User: The target is a RidA family protein from Rhodovibrio: MERLRDPELDTGTTPLSHAVIDDRYVFVSGLVVADTPAAATALGDVATETQAVMTALATLLGRLDLSLAHVVRVTAHLRDLAEMPAFDRAYAAFFPNGQYPARTCVEVARLVGDCRVEITATARRH

The starting minibinder is: ETVEEEAERAAEEYLEENPDLKAEPEFEEFEDENGDIVGIHTYFPERNVLIFVDKNGKAYEIKQ

Here is the predicted structure of the unmutated complex.
């Protein structure tokens, strides 16, 4: 079992690994725009936050020779479910062949860094 | 300068690097809550590759 720290994610001293990797699965910690290189410009808008966290996810998986096609489970946390249509448009664009992972999407009271979107993903390595 | 111009440049660059592509790429624009364009996706189905250009004009190649 391996623990990954992605050099492009800035989580400071928060007690997490950016990913945990076993023989079959990659468990990616929750991604918010505030921890990505896009934090200064993308925070506060559902579309730009979704783009930033999906790009960060793809970049992290790429370090392991995986892609978004390997993602089997997504949990999405939104500050406001009224924004789910905008989230879905930006999110769906990262799966242009329409092959989506299993997903749960819920409204949450608060997210780290006053973010509007958090995505937690599990990928299958095969 | 604009997201549109940067997306066009990134797509042209990809086509130059991949001269055997015949299918037309598929574009999608994304707007923020104010209606301003904040991102453009260009999808190349023959390679299953997505080129994402963000609001700052930075291009990302995202393989599927």
């Amino acid at each position: 079992m391996e623990r990954l720290r992605d050099p492009e994610l800035d989580t400071g001293t928060t007690p997490l690994s950016h990913a945990v990797i076993d023989d079959r699965y990659v468990f990616v910690s929750g991604l918010v725009v505030a921890d990505t290189p896009a934090a200064a410009t993308a925070l506060g808008d559902v579309a730009t936050e979704t783009q930033a966290v999906m790009t960060a996810l793809a970049t992290l998986l790429g370090r392991l020779d995986l892609s978004l096609a390997h993602v089997v489970r997504v949990t999405a946390h939104l500050r406001d479910l009224a924004e789910m249509p905008a989230f879905d448009r930006a999110y769906a664009a990262f799966f242009p062949n329409g092959q989506y992972p299993a997903r749960t999407c819920v409204e949450v009271a608060r997210l780290v860094g006053d973010c509007r979107v958090e995505i937690t993903a599990t990928a299958r390595r095969h | 300068e604009t997201v549109e111009e940067e997306a066009e440049r990134a797509a042209e660059e990809y086509l130059e690097e991949n001269p055997d592509l015949k299918a037309e790429p598929e574009f999608e624009e994304f707007e923020d809550e104010n209606g301003d364009i904040v991102g453009i996706h260009t999808y190349f189905p023959e390679r299953n590759v997505l080129i994402f250009v963000d609001k700052n004009g930075k291009a990302y190649e995202i393989k599927q």

Model: All structures and binding outcomes here are predicted from modelled complexes, not measured.

User: What does V38->K + H41->A + N56->D do to the binder? V38 touches target T48, H41 meets A93 and F94, and N56 hydrogen-bonds to T41.

Model: It is predicted to diminish binding. No reliable binding mode emerges, perhaps because alanine leaves a gap while new charges replace neutral contacts.

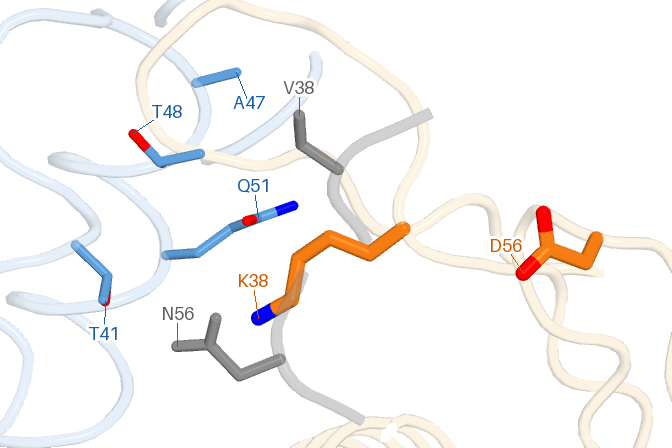
N56->D and V38->K, overlaid on the parent's pose near T41, A47, T48 and Q51, with old side chains gray, new ones orange and target residues blue. These views use one predicted model apiece and draw its polar contacts as dashes; the description keeps to bonds found in a majority of the models.

User: And E28->D + E29->K + E33->K? E28 forms a salt bridge with target R89, E29's backbone bonds to R89, and E33's bonds to D45, near E83.

Model: The predicted effect is positive, and this mutant becomes the parent. The R89 contacts fade, while K33 keeps the backbone bond. Removing a negative charge near the target's acidic residues may help.

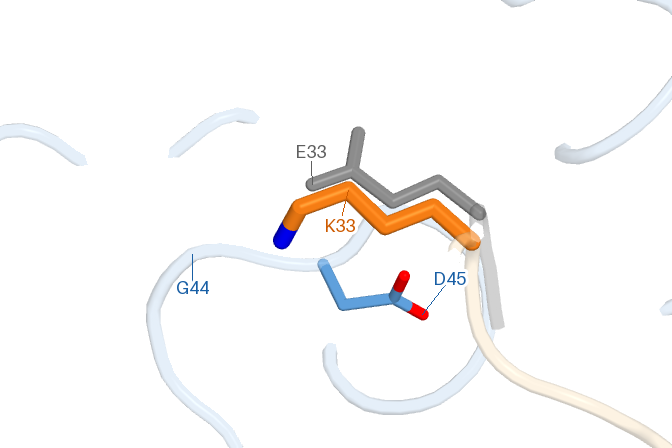
E33->K beside target G44 and D45.

User: What about K33->R + F52->T + K63->L? K33 bonds to target D45, F52 rests against Q51, and K63 grazes S67 and L68.

Model: Predicted binding diminishes. R33 keeps the bond, T52 hydrogen-bonds to Q51, and L63 grazes S67. The new bond may not repay the lost aromatic surface.

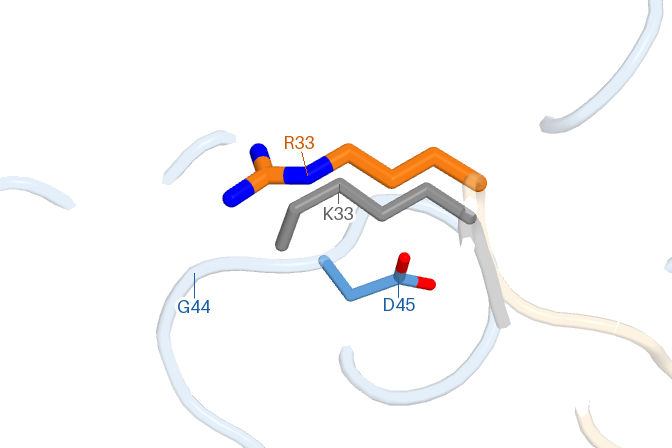
K33->R beside target G44 and D45.

User: How does H41->F + Q64->F fare? H41 touches target A93 and F94, while Q64 bonds to S67 and F94 and touches P96.

Model: The pair is predicted to boost binding and is carried forward. F41 covers Q51, A93 and F94, F64 lies against P96 and N97, and binder Y43 gains a bond to A93's backbone. Burying more nonpolar surface probably outweighs Q64's lost hydrogen bonds.

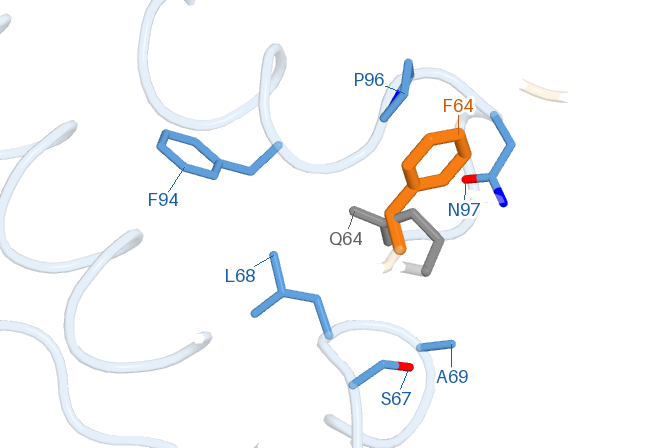
Q64->F among target S67, L68, F94, P96 and N97.

User: And E31->A + N56->M? E31 has no lasting target contact, and N56 hydrogen-bonds to target T41.

Model: The predicted effect is strongly negative. The binder sits differently, with M56's backbone bonding to target S67. Losing the T41 bond may release an anchor.

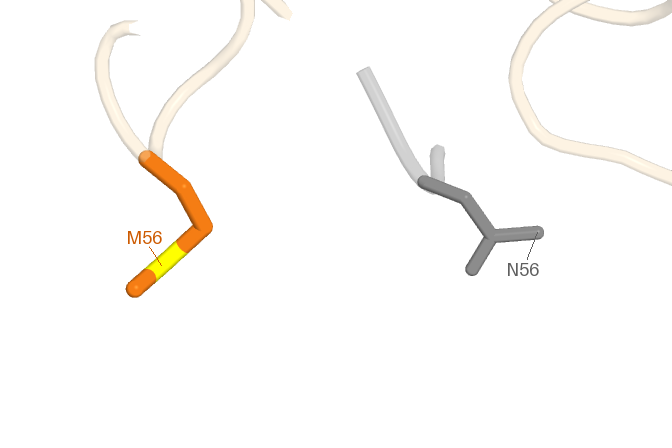
N56->M, with the old binder overlaid on the new pose and no target residue near enough to draw.

User: What of K29->Y + D32->Q + F41->L? K29 and D32 only brush target R89 and D45, while F41 covers Q51, A93 and F94.

Model: Predicted binding diminishes sharply, and the model cannot place the binder reliably. Losing F41's broad ring is a plausible cause, though not isolated.

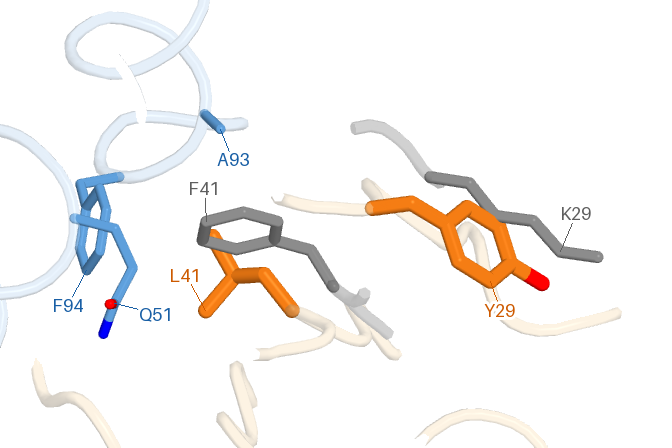
F41->L and K29->Y, with target Q51, A93 and F94.

User: What happens with K55->E + F64->K? K55 bonds to target T41's backbone, and F64 touches P96 and N97.

Model: This is predicted to diminish binding greatly, leaving no dependable pose. Glutamate's side chain cannot donate to a backbone carbonyl, and lysine may cover proline poorly.

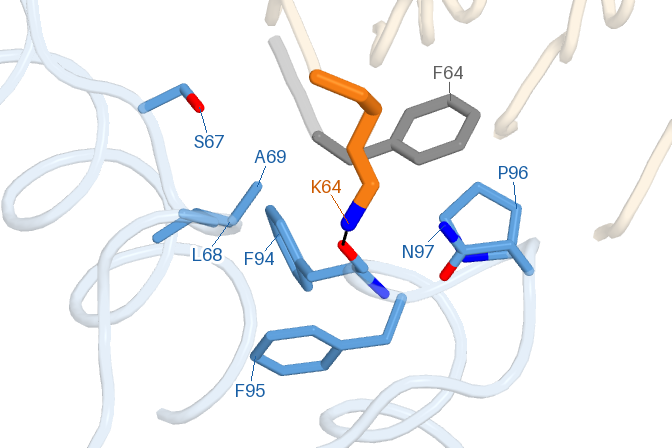
F64->K near target S67, F94, P96 and N97.

User: And V3->L + L50->F + F64->Q? V3 makes no stable target contact, L50 touches target F94 and P96, and F64 touches P96 and N97.

Model: The predicted effect is negative. F50 keeps the same partners and Q64 regains its hydrogen bonds, but binder Y43 and K63 lose theirs to target A93 and L68. The ring at 64 may help seat those neighbors.

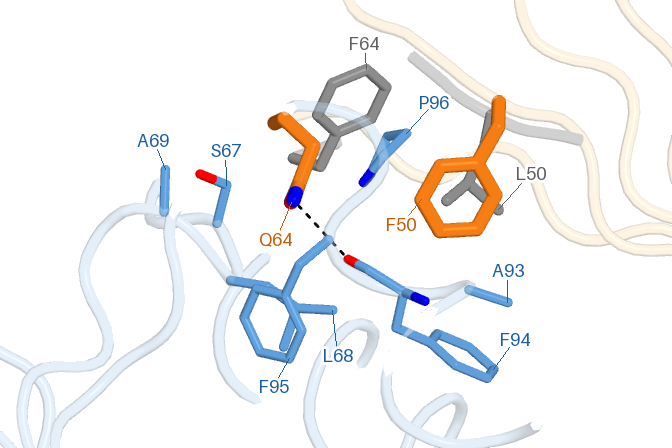
F64->Q and L50->F near target S67, L68, F94 and P96.

User: How about F30->Y + N56->L + F64->Q? F30 lies against target R89, A90 and A93, N56 bonds to T41, and F64 meets P96 and N97.

Model: Predicted binding diminishes steeply. Y30 adds a bond to R89's backbone, but L56 touches T41 without bonding, and with Q64 the A93 and L68 bonds vanish again. Loosening both sites may explain the drop.

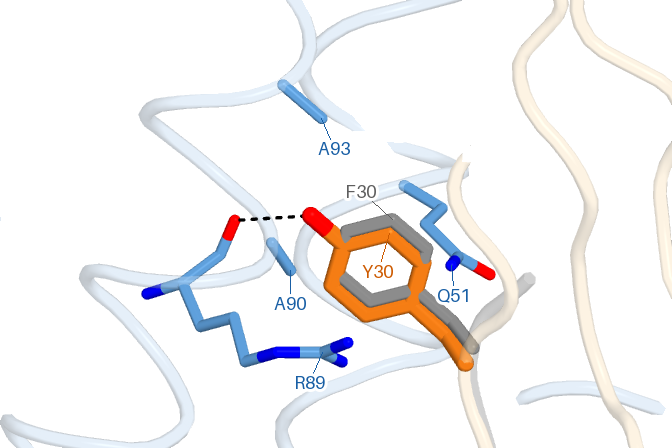
F30->Y beside target Q51, R89, A90 and A93.

User: And K29->R + Y43->H? K29 skims target R89, while Y43 bonds to A93's backbone and touches P96.

Model: Predicted binding is essentially unchanged, so the parent stays. H43 keeps the P96 contact, and binder F30 shifts toward target A47 and Q51. Tyrosine's hydrogen bond seems dispensable.

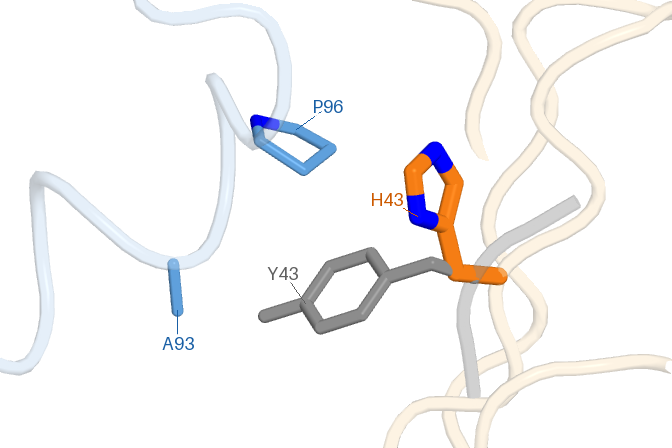
Y43->H beside target A93 and P96.

User: What about G39->S + Y43->H + Y60->N? G39 is barely within reach of target Q51, Y43 meets A93 and P96, and Y60 touches T55.

Model: The predicted effect is neutral, and the parent is retained. S39 hydrogen-bonds to Q51, H43 and N60 still touch P96 and T55, and binder K55 loses its T41 bond. Gains and losses may cancel.

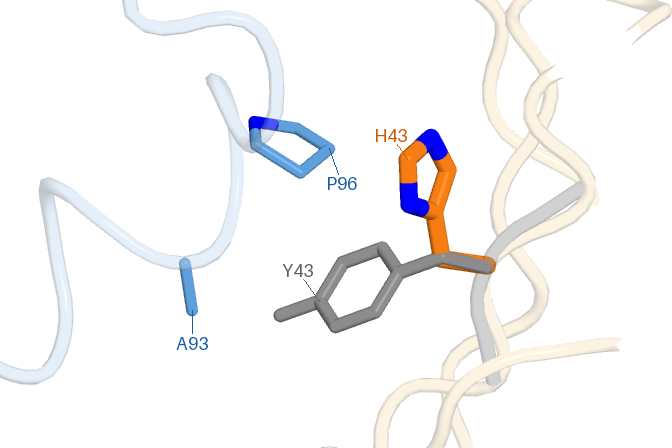
Y43->H with target A93 and P96.

User: And K33->Y + F41->M + F52->V? K33 now only grazes target D45, F41 covers Q51, A93 and F94, and F52 touches Q51.

Model: The predicted effect is heavily negative. Y33 engages D45 and V52 touches Q51 and F94, but M41 misses Q51, and binder Y43, L50 and I62 lose contacts. The two rings probably fill the interface better.

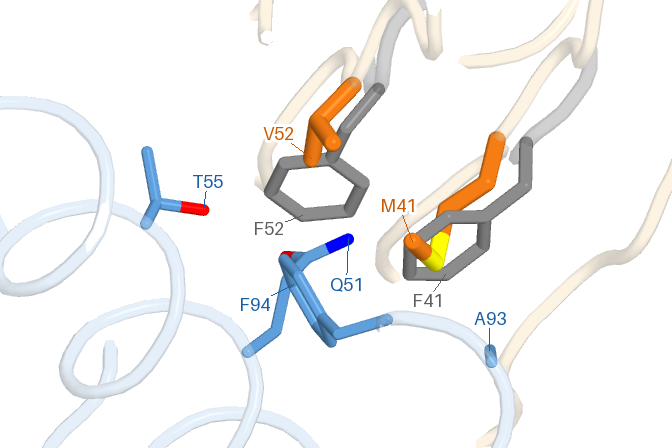
F41->M and F52->V near target Q51, T55, A93 and F94.

User: What does K55->E + Y60->R do? K55 bonds to target T41's backbone, and Y60 rests against T55.

Model: It is predicted to diminish binding. E55 still hydrogen-bonds to T41, though no longer to its backbone, and R60 still touches T55. The contacts offer little explanation.

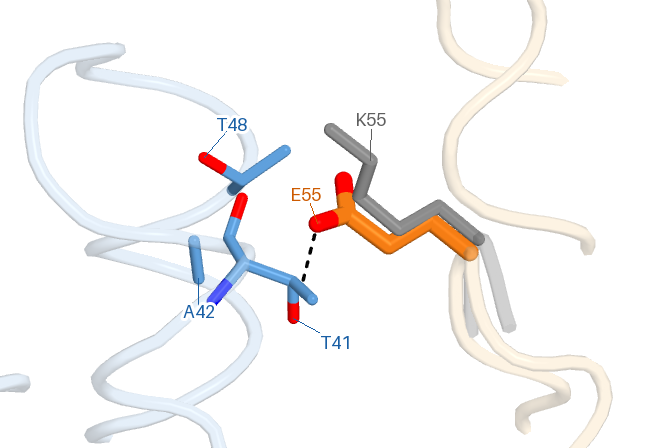
K55->E near target T41, A42 and T48.

User: And F41->R + F52->R + I62->M? Both rings touch target Q51, F41 also covers A93 and F94, and I62 meets T55, A58 and F94.

Model: Predicted binding diminishes severely, with no trustworthy pose. Burying arginines against this uncharged patch is probably costly.

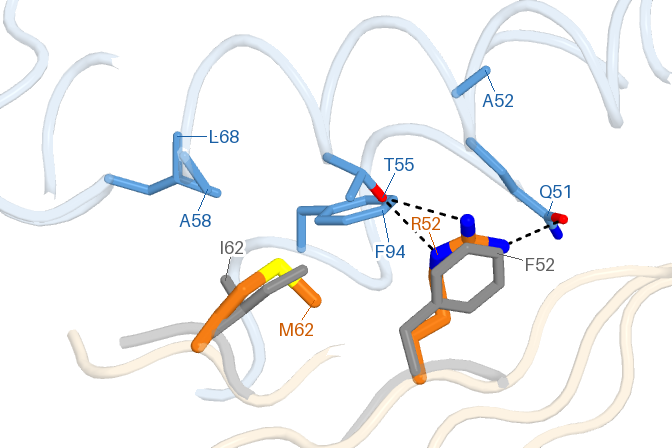
I62->M and F52->R near target Q51, T55, A58, L68 and F94.

User: How does E6->R + G39->S + N48->G fare? Helical E6 has no persistent target contact, G39 skims target Q51, and N48 skims N97.

Model: It is predicted to boost binding greatly and becomes the parent. S39 bonds to Q51, while R6 and G48 make no lasting contact. Since S39 also appeared in a neutral mutant, that bond alone may not explain the gain; the other changes could act through charge or fold.

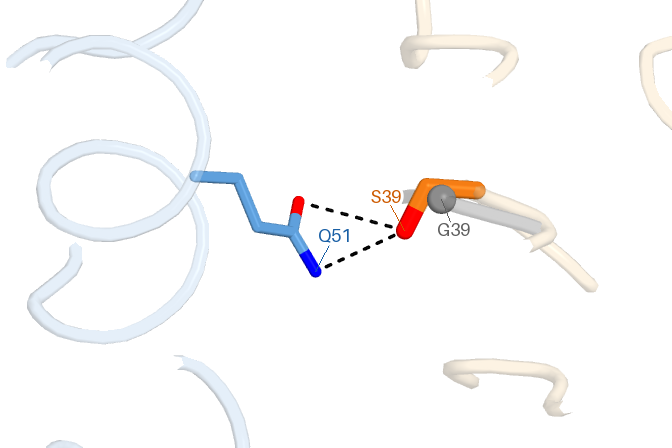
G39->S beside target Q51.

User: And F30->L + K55->R + K63->R? F30 covers target R89, A90 and A93, K55 bonds to T41, and K63 pairs backbones with L68.

Model: The predicted effect is strongly negative. L30 slides toward A47 and Q51, both arginines merely graze the target, and binder D28 and K29 lose the R89 contacts they had regained. Several anchors seem to loosen together.

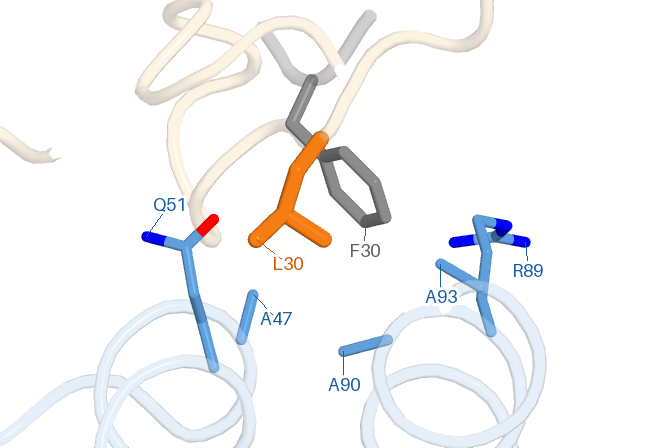
F30->L among target A47, Q51, R89, A90 and A93.

User: Which design is best overall, and what does this target want?

Model: The best carries E6->R + E28->D + E29->K + E33->K + G39->S + H41->F + N48->G + Q64->F: ETVEERAERAAEEYLEENPDLKAEPEFDKFEDKNGDIVSIFTYFPERGVLIFVDKNGKAYEIKF

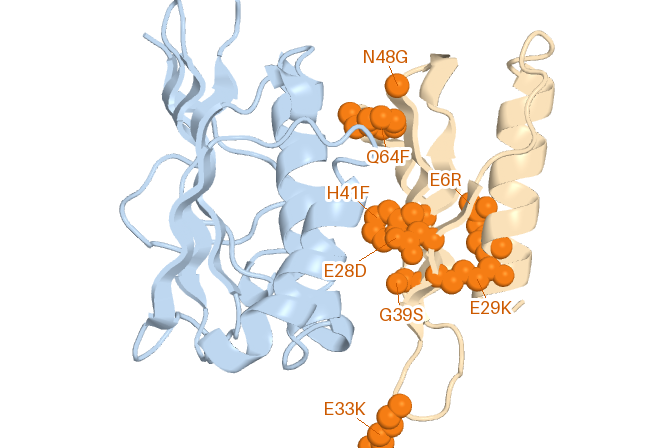
The whole final complex, target pale blue and binder pale orange, with side chains that differ from the start as orange spheres.

Its predicted binding is far better than the start's. Changes always came in groups, so individual roles remain inferences.

The predictions favor a sheet presenting nonpolar side chains to the target's helices: binder F30 against R89, A90 and A93, F41 against Q51, A93 and F94, F52 against Q51, and L50 and I62 against F94. Binder F64 covers the loop at P96 and N97.

They also favor polar anchors: binder D28 and K29 at target R89, S39 at Q51, K55 and N56 at T41, and K63's backbone at L68. Binder positions 43 and 60 appear more tolerant, accepting histidine and asparagine.

They disfavor replacing the phenylalanines, adding charges to the central patch, and giving up K55 or N56, even when a replacement offers a new hydrogen bond.